Client: The target is an HMA domain-containing protein from Microvirgula. Where does the binder sit on it?

Consultant: Mainly along a helical stretch of aromatic and aliphatic side chains, with charged strand residues nearby. All structures and binding effects here are predicted by computation, not measured.

Client: The target sequence is: MPDRELSKCRDIVVLAEPDAAAALLGRLPGVSAQAFPDQQRVTVRYDVDQHQYQQLRALLLQCGFPLEDSHYARMRDALIDYSESVQLHNLGVPATALKSREAYMHVYEQHMHGDHDATPEELRREL

The starting minibinder, 80 residues long, is: NKKKKKKKKRKKLYDLYVKSYKVFQKYAAAKKKGKGKSKKYLKELEKLRKERKKLLKEVSPEDAKEFKDFDSELDEALRQ

Here is the predicted structure of the unmutated complex.
Amino acid sequence: MPDRELSKCRDIVVLAEPDAAAALLGRLPGVSAQAFPDQQRVTVRYDVDQHQYQQLRALLLQCGFPLEDSHYARMRDALIDYSESVQLHNLGVPATALKSREAYMHVYEQHMHGDHDATPEELRREL
Amino acid sequence: NKKKKKKKKRKKLYDLYVKSYKVFQKYAAAKKKGKGKSKKYLKELEKLRKERKKLLKEVSPEDAKEFKDFDSELDEALRQ
């Protein structure tokens, strides 16, 4: 498979605060994102061997962003996930979960502590 | 009348996409297990693709736009 197919450009429907969602994703190395609030949409660009659509959506969900959740959306998302998983398998590139985990954890924790002067003791249990 | 016919055609198109996805799931499962059965599902997917293409011309441009991203992702998934 030619390496030119590694670049992906995906749209994510973000039902609230798409500007903040795009900024969050843009903190990840190798990711650029742009919000279109009129359309409740974030366009995200990445190389599939560094990031996967599934990981980017999961980060947004973990950070509390409401994403589109319809039968149609779940089917479309499953097709994207399938395509990326098979592409990585065919290239012999392992999933990047371990390699990128520190970047995802950093961005997640930075977001969750963005108002951390208000973090009460109820948040004592850490992952 | 016109509104009722438009809603019926849109529902018919949506049901065809759901059916296409179900056959794709069978294709993906068969491909993972090995050869043989996946060719049968590819043939059915090609037939369904022709049916979707026909119905996309019969629905409004707004309804057709709703489904175009799915077509692109399904075609990409089948190329893998």

That is our baseline until a trial improves on it. The first trial makes Y21A and L42V. Binder Tyr21, in helix 1, rests on target Met75, Ala78 and Leu79; Leu42, in helix 2, has no stable target contact.

Consultant: The predicted effect is strongly negative, and no reliable bound pose emerges. Altered packing at position 21 could contribute, but so could a change within the binder from Val42.

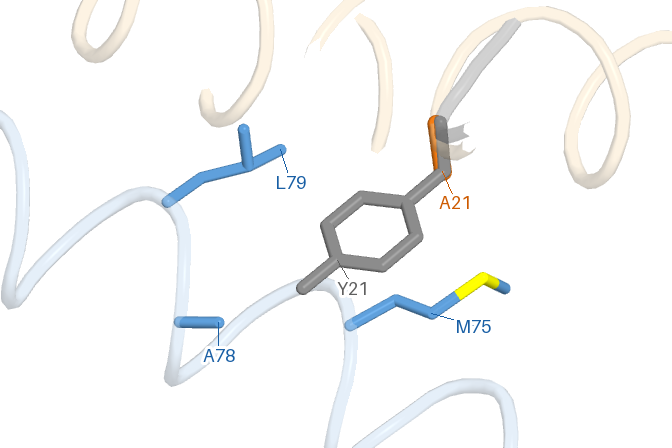
Y21A overlaid on the earlier pose, with the old side chain gray, the new one orange, and target Met75, Ala78 and Leu79 blue. These views use one predicted model apiece and draw its polar contacts as dashes; a bond that most other predictions lack is treated as absent in the text.

Client: What about Y21F at that same patch, with V59I in a binder loop that makes no lasting contact?

Consultant: Predicted affinity is essentially unchanged, so the baseline stays. Phe21 covers the same target residues, suggesting that the tyrosine hydroxyl adds little.

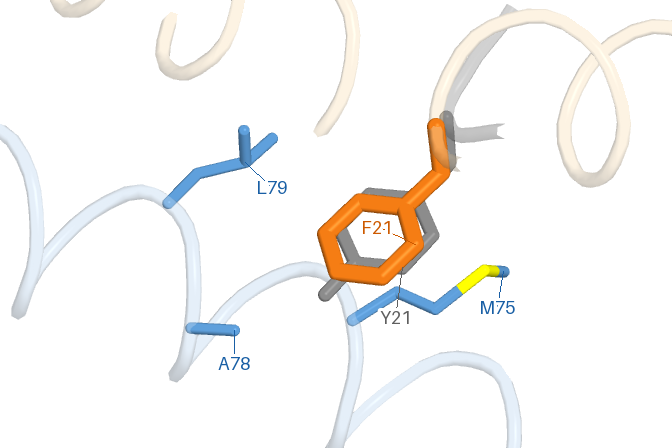
Y21F beside target Met75, Ala78 and Leu79.

Client: Next come Y14L and F70I. Binder Tyr14, in helix 1, hydrogen-bonds to target His71. Phe70, in helix 3, lies against target Tyr72, Met75 and Leu79, with a backbone hydrogen bond to Tyr72.

Consultant: Predicted affinity decreases. Both hydrogen bonds disappear, Leu14 only grazes the target, Ile70 misses Leu79, and binder Val18 loses His71. The smaller side chains probably cover this surface less fully than the rings.

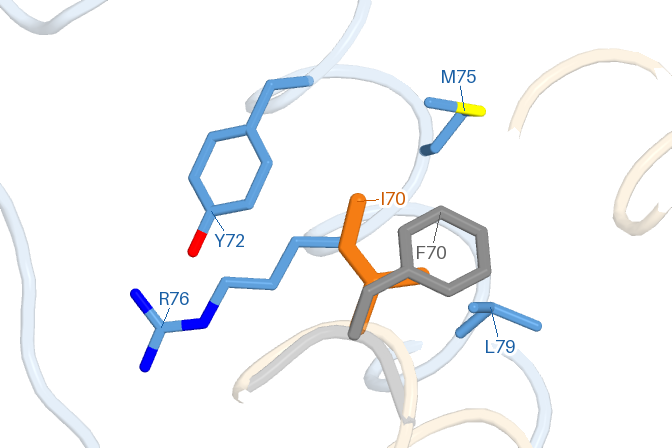
F70I with target Tyr72, Met75, Arg76 and Leu79.

Client: And Y21M with D69E? Binder Tyr21 covers target Met75, Ala78 and Leu79, while Asp69, in helix 3, just brushes target Tyr72.

Consultant: This pair is expected to reduce affinity sharply. Met21 keeps Met75 and Leu79 but not Ala78, Glu69 finds no steady partner, and binder Ala77 loses its backbone hydrogen bond to target Ser83. Helix 3 may sit differently, through either mutation.

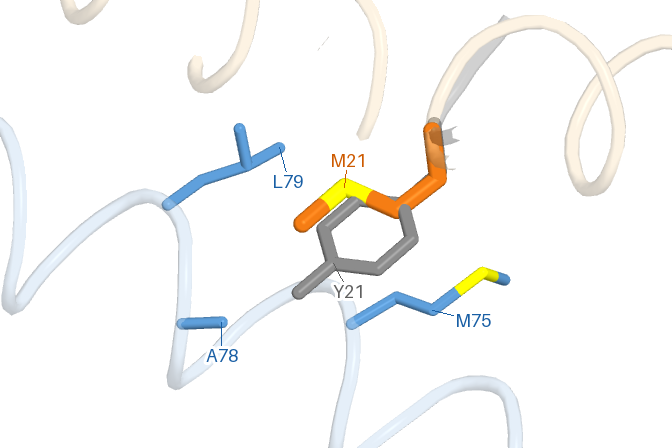
Y21M against target Met75, Ala78 and Leu79.

Client: How do A28L and A77K fare? Both binder alanines, in helices 1 and 3, touch target Tyr82, and Ala77 has that bond to Ser83.

Consultant: Predicted affinity decreases steeply, and the binder cannot be placed with confidence. Longer side chains may crowd Tyr82, though neither mutation is tested alone.

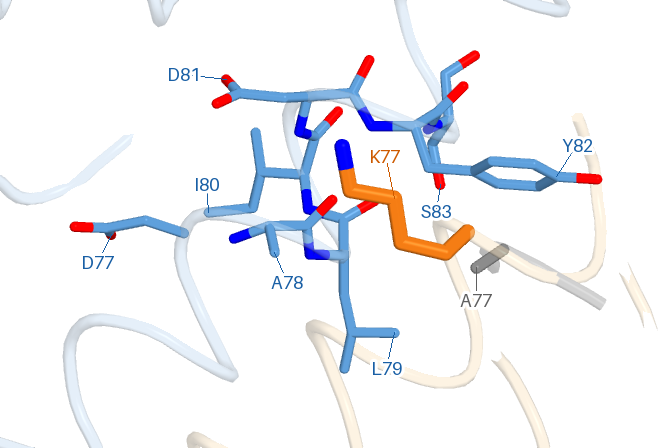
A77K superimposed on the earlier pose, near target Leu79, Ile80, Tyr82 and Ser83.

Client: Then F24L and D69L. Binder Phe24, in helix 1, leans on target Leu79 and Tyr82; Asp69 skims target Tyr72.

Consultant: They are predicted to diminish binding greatly. There is no dependable pose to inspect, but losing either the ring's broad surface or the aspartate's charge could matter.

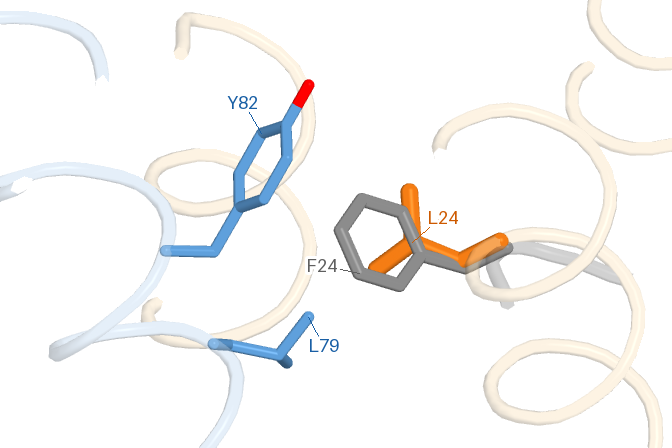
F24L laid onto the earlier pose, with target Leu79 and Tyr82.

Client: What happens with F70A and Q80R? Binder Phe70 spans target Tyr72, Met75 and Leu79, and the terminal Gln80 meets target Ser83 and Val86.

Consultant: The predicted effect is heavily negative, leaving the pose uncertain. Cutting the ring back to a methyl plausibly removes central packing, although Arg80 may share the blame.

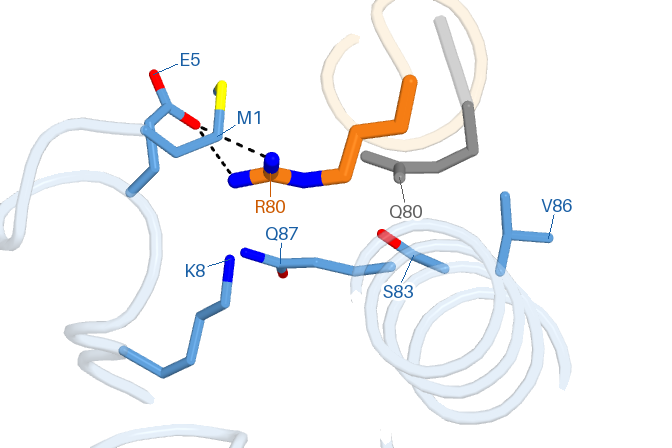
Q80R among target residues including Ser83, Val86 and Gln87.

Client: Consider E73Q and E76K, both in helix 3. Binder Glu73 forms a salt bridge with target Arg10 and contacts Leu79 and Ile80. Glu76 lightly touches target Ser83.

Consultant: Predicted affinity decreases markedly. Gln73 retains the packing without the salt bridge, and Lys76 still hardly reaches Ser83. Making this stretch more positive may be unfavorable near the target's basic strand residues, but the two mutations cannot be separated.

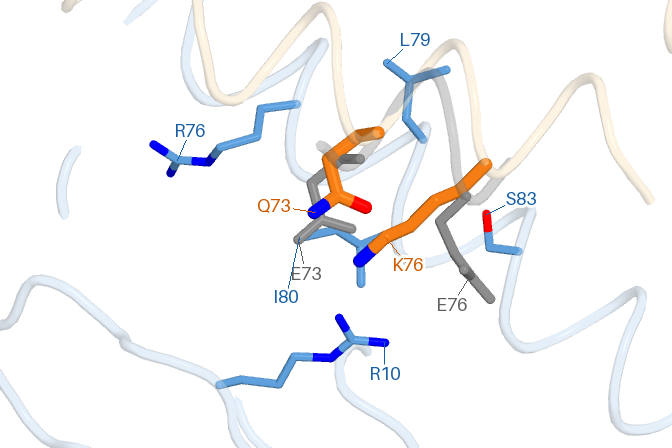
E73Q and E76K with target Arg10, Leu79, Ile80 and Ser83.

Client: What about Y21G and K22R? Binder Tyr21 sits on target Met75, Ala78 and Leu79, and neighboring Lys22 has no regular partner.

Consultant: The predicted effect is positive, and both mutations enter the baseline. Gly21 only grazes Met75, and Arg22 brushes target His71 and Met75. Binder Tyr14 switches its hydrogen bond from His71 to the backbone of target Tyr72. Binder Tyr17 now meets Tyr72 and Gln80 reaches target Tyr82, while Val18 leaves Met75.

Removing the ring may let helix 1 settle differently. Yet the alanine variant fares badly, so small size alone is no explanation, and the accompanying mutations may matter.

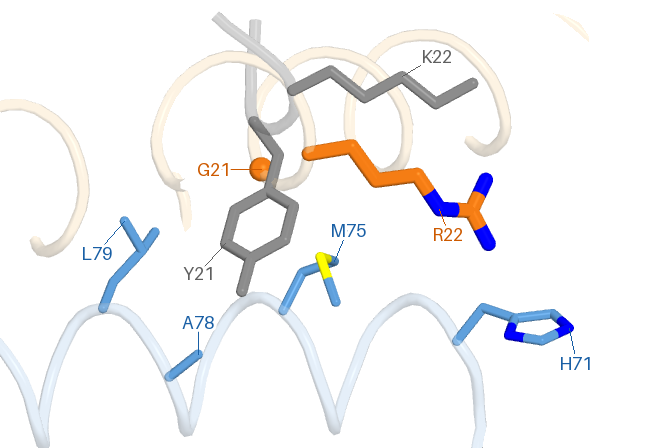
Y21G and K22R beside target His71, Met75, Ala78 and Leu79.

Client: From that baseline, take F70W and L74F. Binder Phe70 contacts target Tyr72, Met75, Arg76 and Leu79; Leu74, a turn along, touches Leu79.

Consultant: These are expected to reduce affinity. Both keep their contacts, Trp70 adds a hydrogen bond to Tyr72, and helix 3 gains contacts with target Ser83. However, the newly acquired interactions of binder Tyr14, Tyr17 and Gln80 vanish. Extra bulk seems to gain local contacts at the expense of the wider fit.

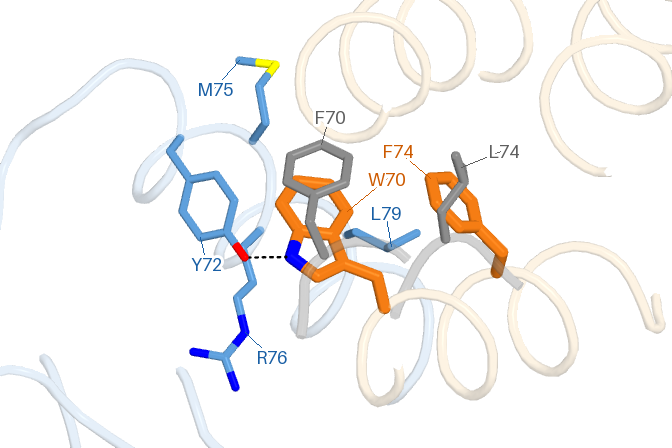
F70W and L74F against target Tyr72, Met75, Arg76 and Leu79.

Client: And E76L with A77W? Binder Glu76 skims target Ser83, while Ala77 touches target Tyr82 and makes a backbone hydrogen bond to Ser83.

Consultant: A large decrease in affinity is predicted, with no trustworthy pose. Tryptophan may not fit where alanine does, and losing the acid could add to the cost.

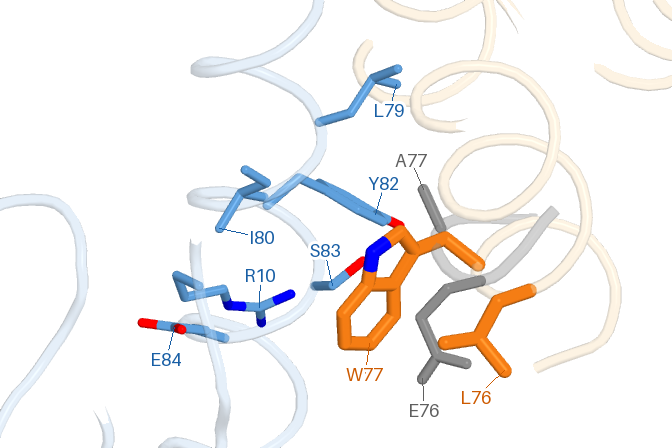
A77W and E76L overlaid on the earlier pose, near target Arg10, Tyr82 and Ser83.

Client: Next are Y14W and D69E. Binder Tyr14 lies against target Tyr72 and hydrogen-bonds to its backbone; Asp69 has glancing contact with target Tyr72 and Arg76.

Consultant: The predicted effect is negative. Trp14 keeps the packing but loses the bond, and Glu69 comes close to target Asp11. The missing bond, repulsion between the acids, or both could be responsible.

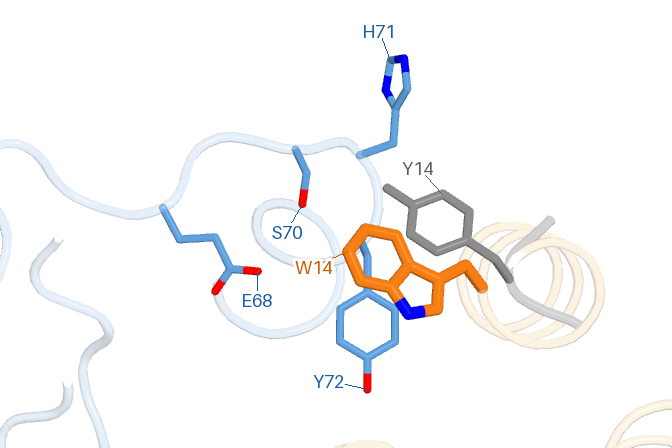
Y14W with target Glu68, Ser70, His71 and Tyr72.

Client: How about K2L and E73I? Binder Lys2, early in helix 1, has no stable target contact. Glu73 pairs with target Arg10 and rests on Leu79 and Ile80.

Consultant: Predicted affinity increases, making this the baseline. Leu2 stays off the interface, while Ile73 nestles against target Arg76, Leu79 and Ile80. The old salt bridge goes, but binder Glu76 gains one with target Lys8, and Tyr14 adds a hydrogen bond to the backbone of target His71.

Against that, binder Phe70 and Gln80 lose target Arg76 and Tyr82 respectively, and binder Glu66 approaches target Glu68. Isoleucine probably suits this largely nonpolar patch, though its contribution is not isolated.

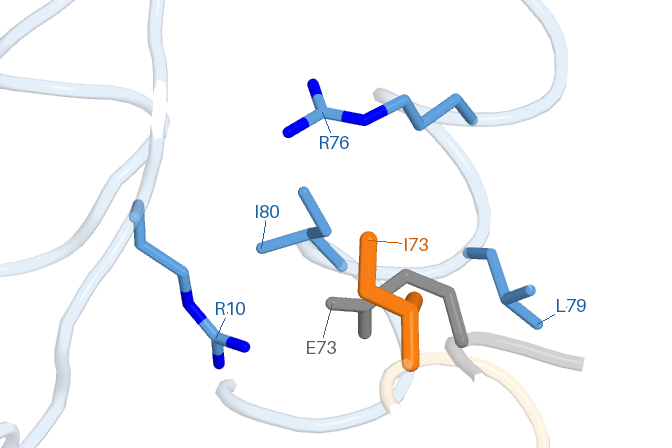
E73I beside target Arg10, Arg76, Leu79 and Ile80.

Client: Then I73D and A77N. Binder Ile73 occupies that patch, and Ala77 now only brushes target Leu79, Tyr82 and Ser83.

Consultant: Together they are predicted to diminish binding severely, and no convincing pose remains. Aspartate's short, charged side chain is probably costly to bury there, and asparagine may crowd position 77.

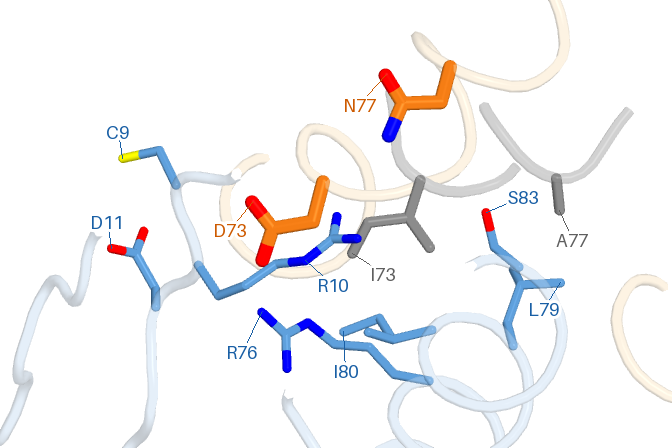
A77N and I73D laid onto the earlier pose, near target Arg10, Arg76, Leu79, Ile80 and Ser83.

Client: What of V18I and E76D? Binder Val18, in helix 1, touches target His71 and Tyr72. Glu76 forms salt bridges with target Lys8 and Arg10.

Consultant: Predicted affinity decreases. Ile18 keeps the same partners, but Asp76 makes neither bridge, and binder Tyr14 loses both hydrogen bonds. Aspartate may be too short, while the larger Ile18 may nudge Tyr14 aside.

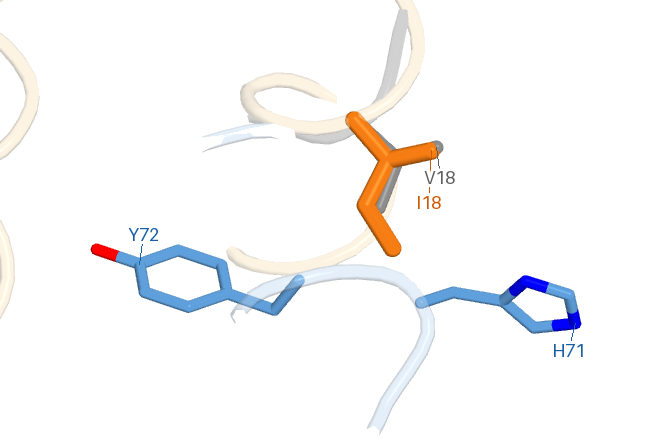
V18I against target His71 and Tyr72.

Client: And E76L with R79L? Binder Glu76 holds those salt bridges; Arg79, also in helix 3, has no persistent target contact.

Consultant: The predicted effect is strongly negative, with no reliable placement. Leucine cannot pair with target Lys8 or Arg10, a plausible cause, although replacing Arg79 may also count.

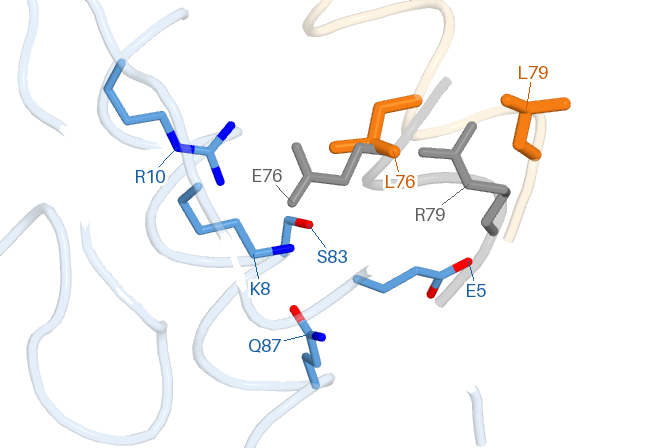
E76L and R79L superimposed on the earlier pose, near target Lys8, Arg10, Ser83 and Gln87.

Client: Take Y14F and D69W. Binder Tyr14 contacts target His71 and Tyr72 and hydrogen-bonds to their backbones. Asp69 bridges to target Arg76 but lies near Asp11.

Consultant: The predicted effect is roughly neutral, and the baseline stands. Phe14 keeps only the Tyr72 packing. Trp69 lies against Asp11 and Arg76, while binder Glu66 gains a salt bridge to Arg76 and a backbone hydrogen bond to Tyr72. New contacts and relief of repulsion may offset the lost bonds.

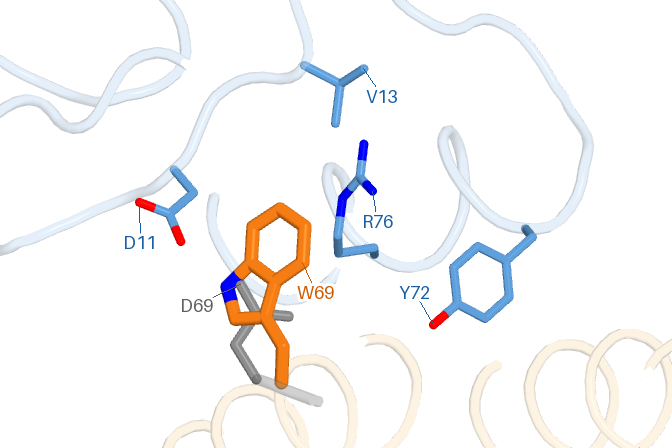
D69W with target Asp11, Val13, Tyr72 and Arg76.

Client: What about Q25I and F70Q? Binder Gln25, in helix 1, grazes target Met75 and Ala78; Phe70 rests on target Tyr72 and Leu79.

Consultant: This is expected to reduce affinity greatly. Ile25 scarcely reaches Ala78, and Gln70 meets target Tyr72 and Arg76 but not Leu79. Binder Asp69 loses its salt bridge, and Tyr14 its bond to target His71. Polar glutamine is probably a poor substitute for a ring on this hydrophobic surface.

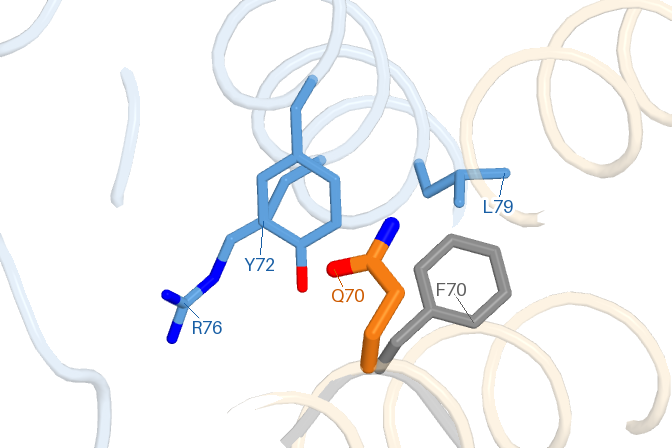
F70Q beside target Tyr72, Arg76 and Leu79.

Client: And E66D with I73V? Binder Glu66, in helix 3, sits near the like-charged target Glu68; Ile73 contacts target Arg76, Leu79 and Ile80.

Consultant: Predicted affinity holds about steady, so neither is kept. Asp66 avoids Glu68 and skims target Tyr72. Val73 retains Leu79 and Ile80, while binder Phe70 picks up Arg76. A smaller branched hydrophobic residue appears tolerable at 73, at least in this pairing.

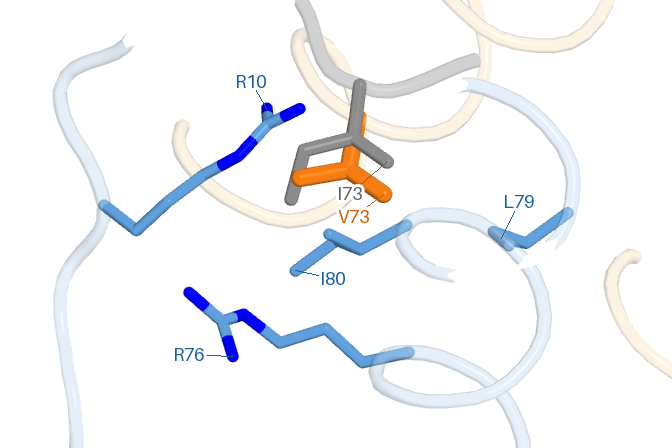
I73V with target Arg10, Arg76, Leu79 and Ile80.

Client: Which design comes out best overall?

Consultant: The baseline carrying K2L, Y21G, K22R and E73I. Its interface is confidently modelled, and its predicted affinity is far above that of the start.

Its sequence is: NLKKKKKKKRKKLYDLYVKSGRVFQKYAAAKKKGKGKSKKYLKELEKLRKERKKLLKEVSPEDAKEFKDFDSILDEALRQ

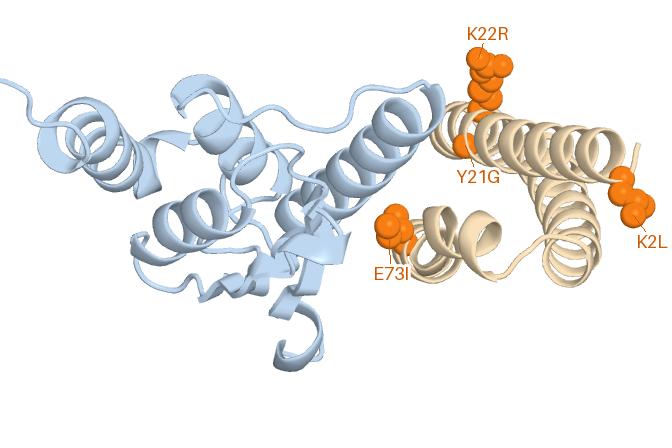
The whole final complex, with the target pale blue, the binder pale orange, and side chains that differ from the start as orange spheres.

Client: So what does this target want from a binder?

Consultant: The predictions favor a hydrophobic face along the target helix, with polar contacts at its edges. In the middle, that means phenylalanine at binder position 70, spanning target Tyr72 and Leu79, and isoleucine or perhaps valine at 73, against target Leu79 and Ile80. Binder Tyr14, Tyr17, Val18 and Phe67 gather around target Tyr72, with Tyr14 also bonding to the backbone, while binder Phe24 and Ala28 meet target Tyr82. Gly21 and Arg22 are favored as a pair, and glutamate at binder position 76 has the charge and reach for target Lys8 and Arg10.

Because the mutations come in pairs, individual preferences remain inferences. Still, the predictions argue against shrinking binder position 70 or making it polar, enlarging 70 and 74 together, putting aspartate at 73, replacing Ala77 with something larger, or shortening, removing or reversing the acid at 76.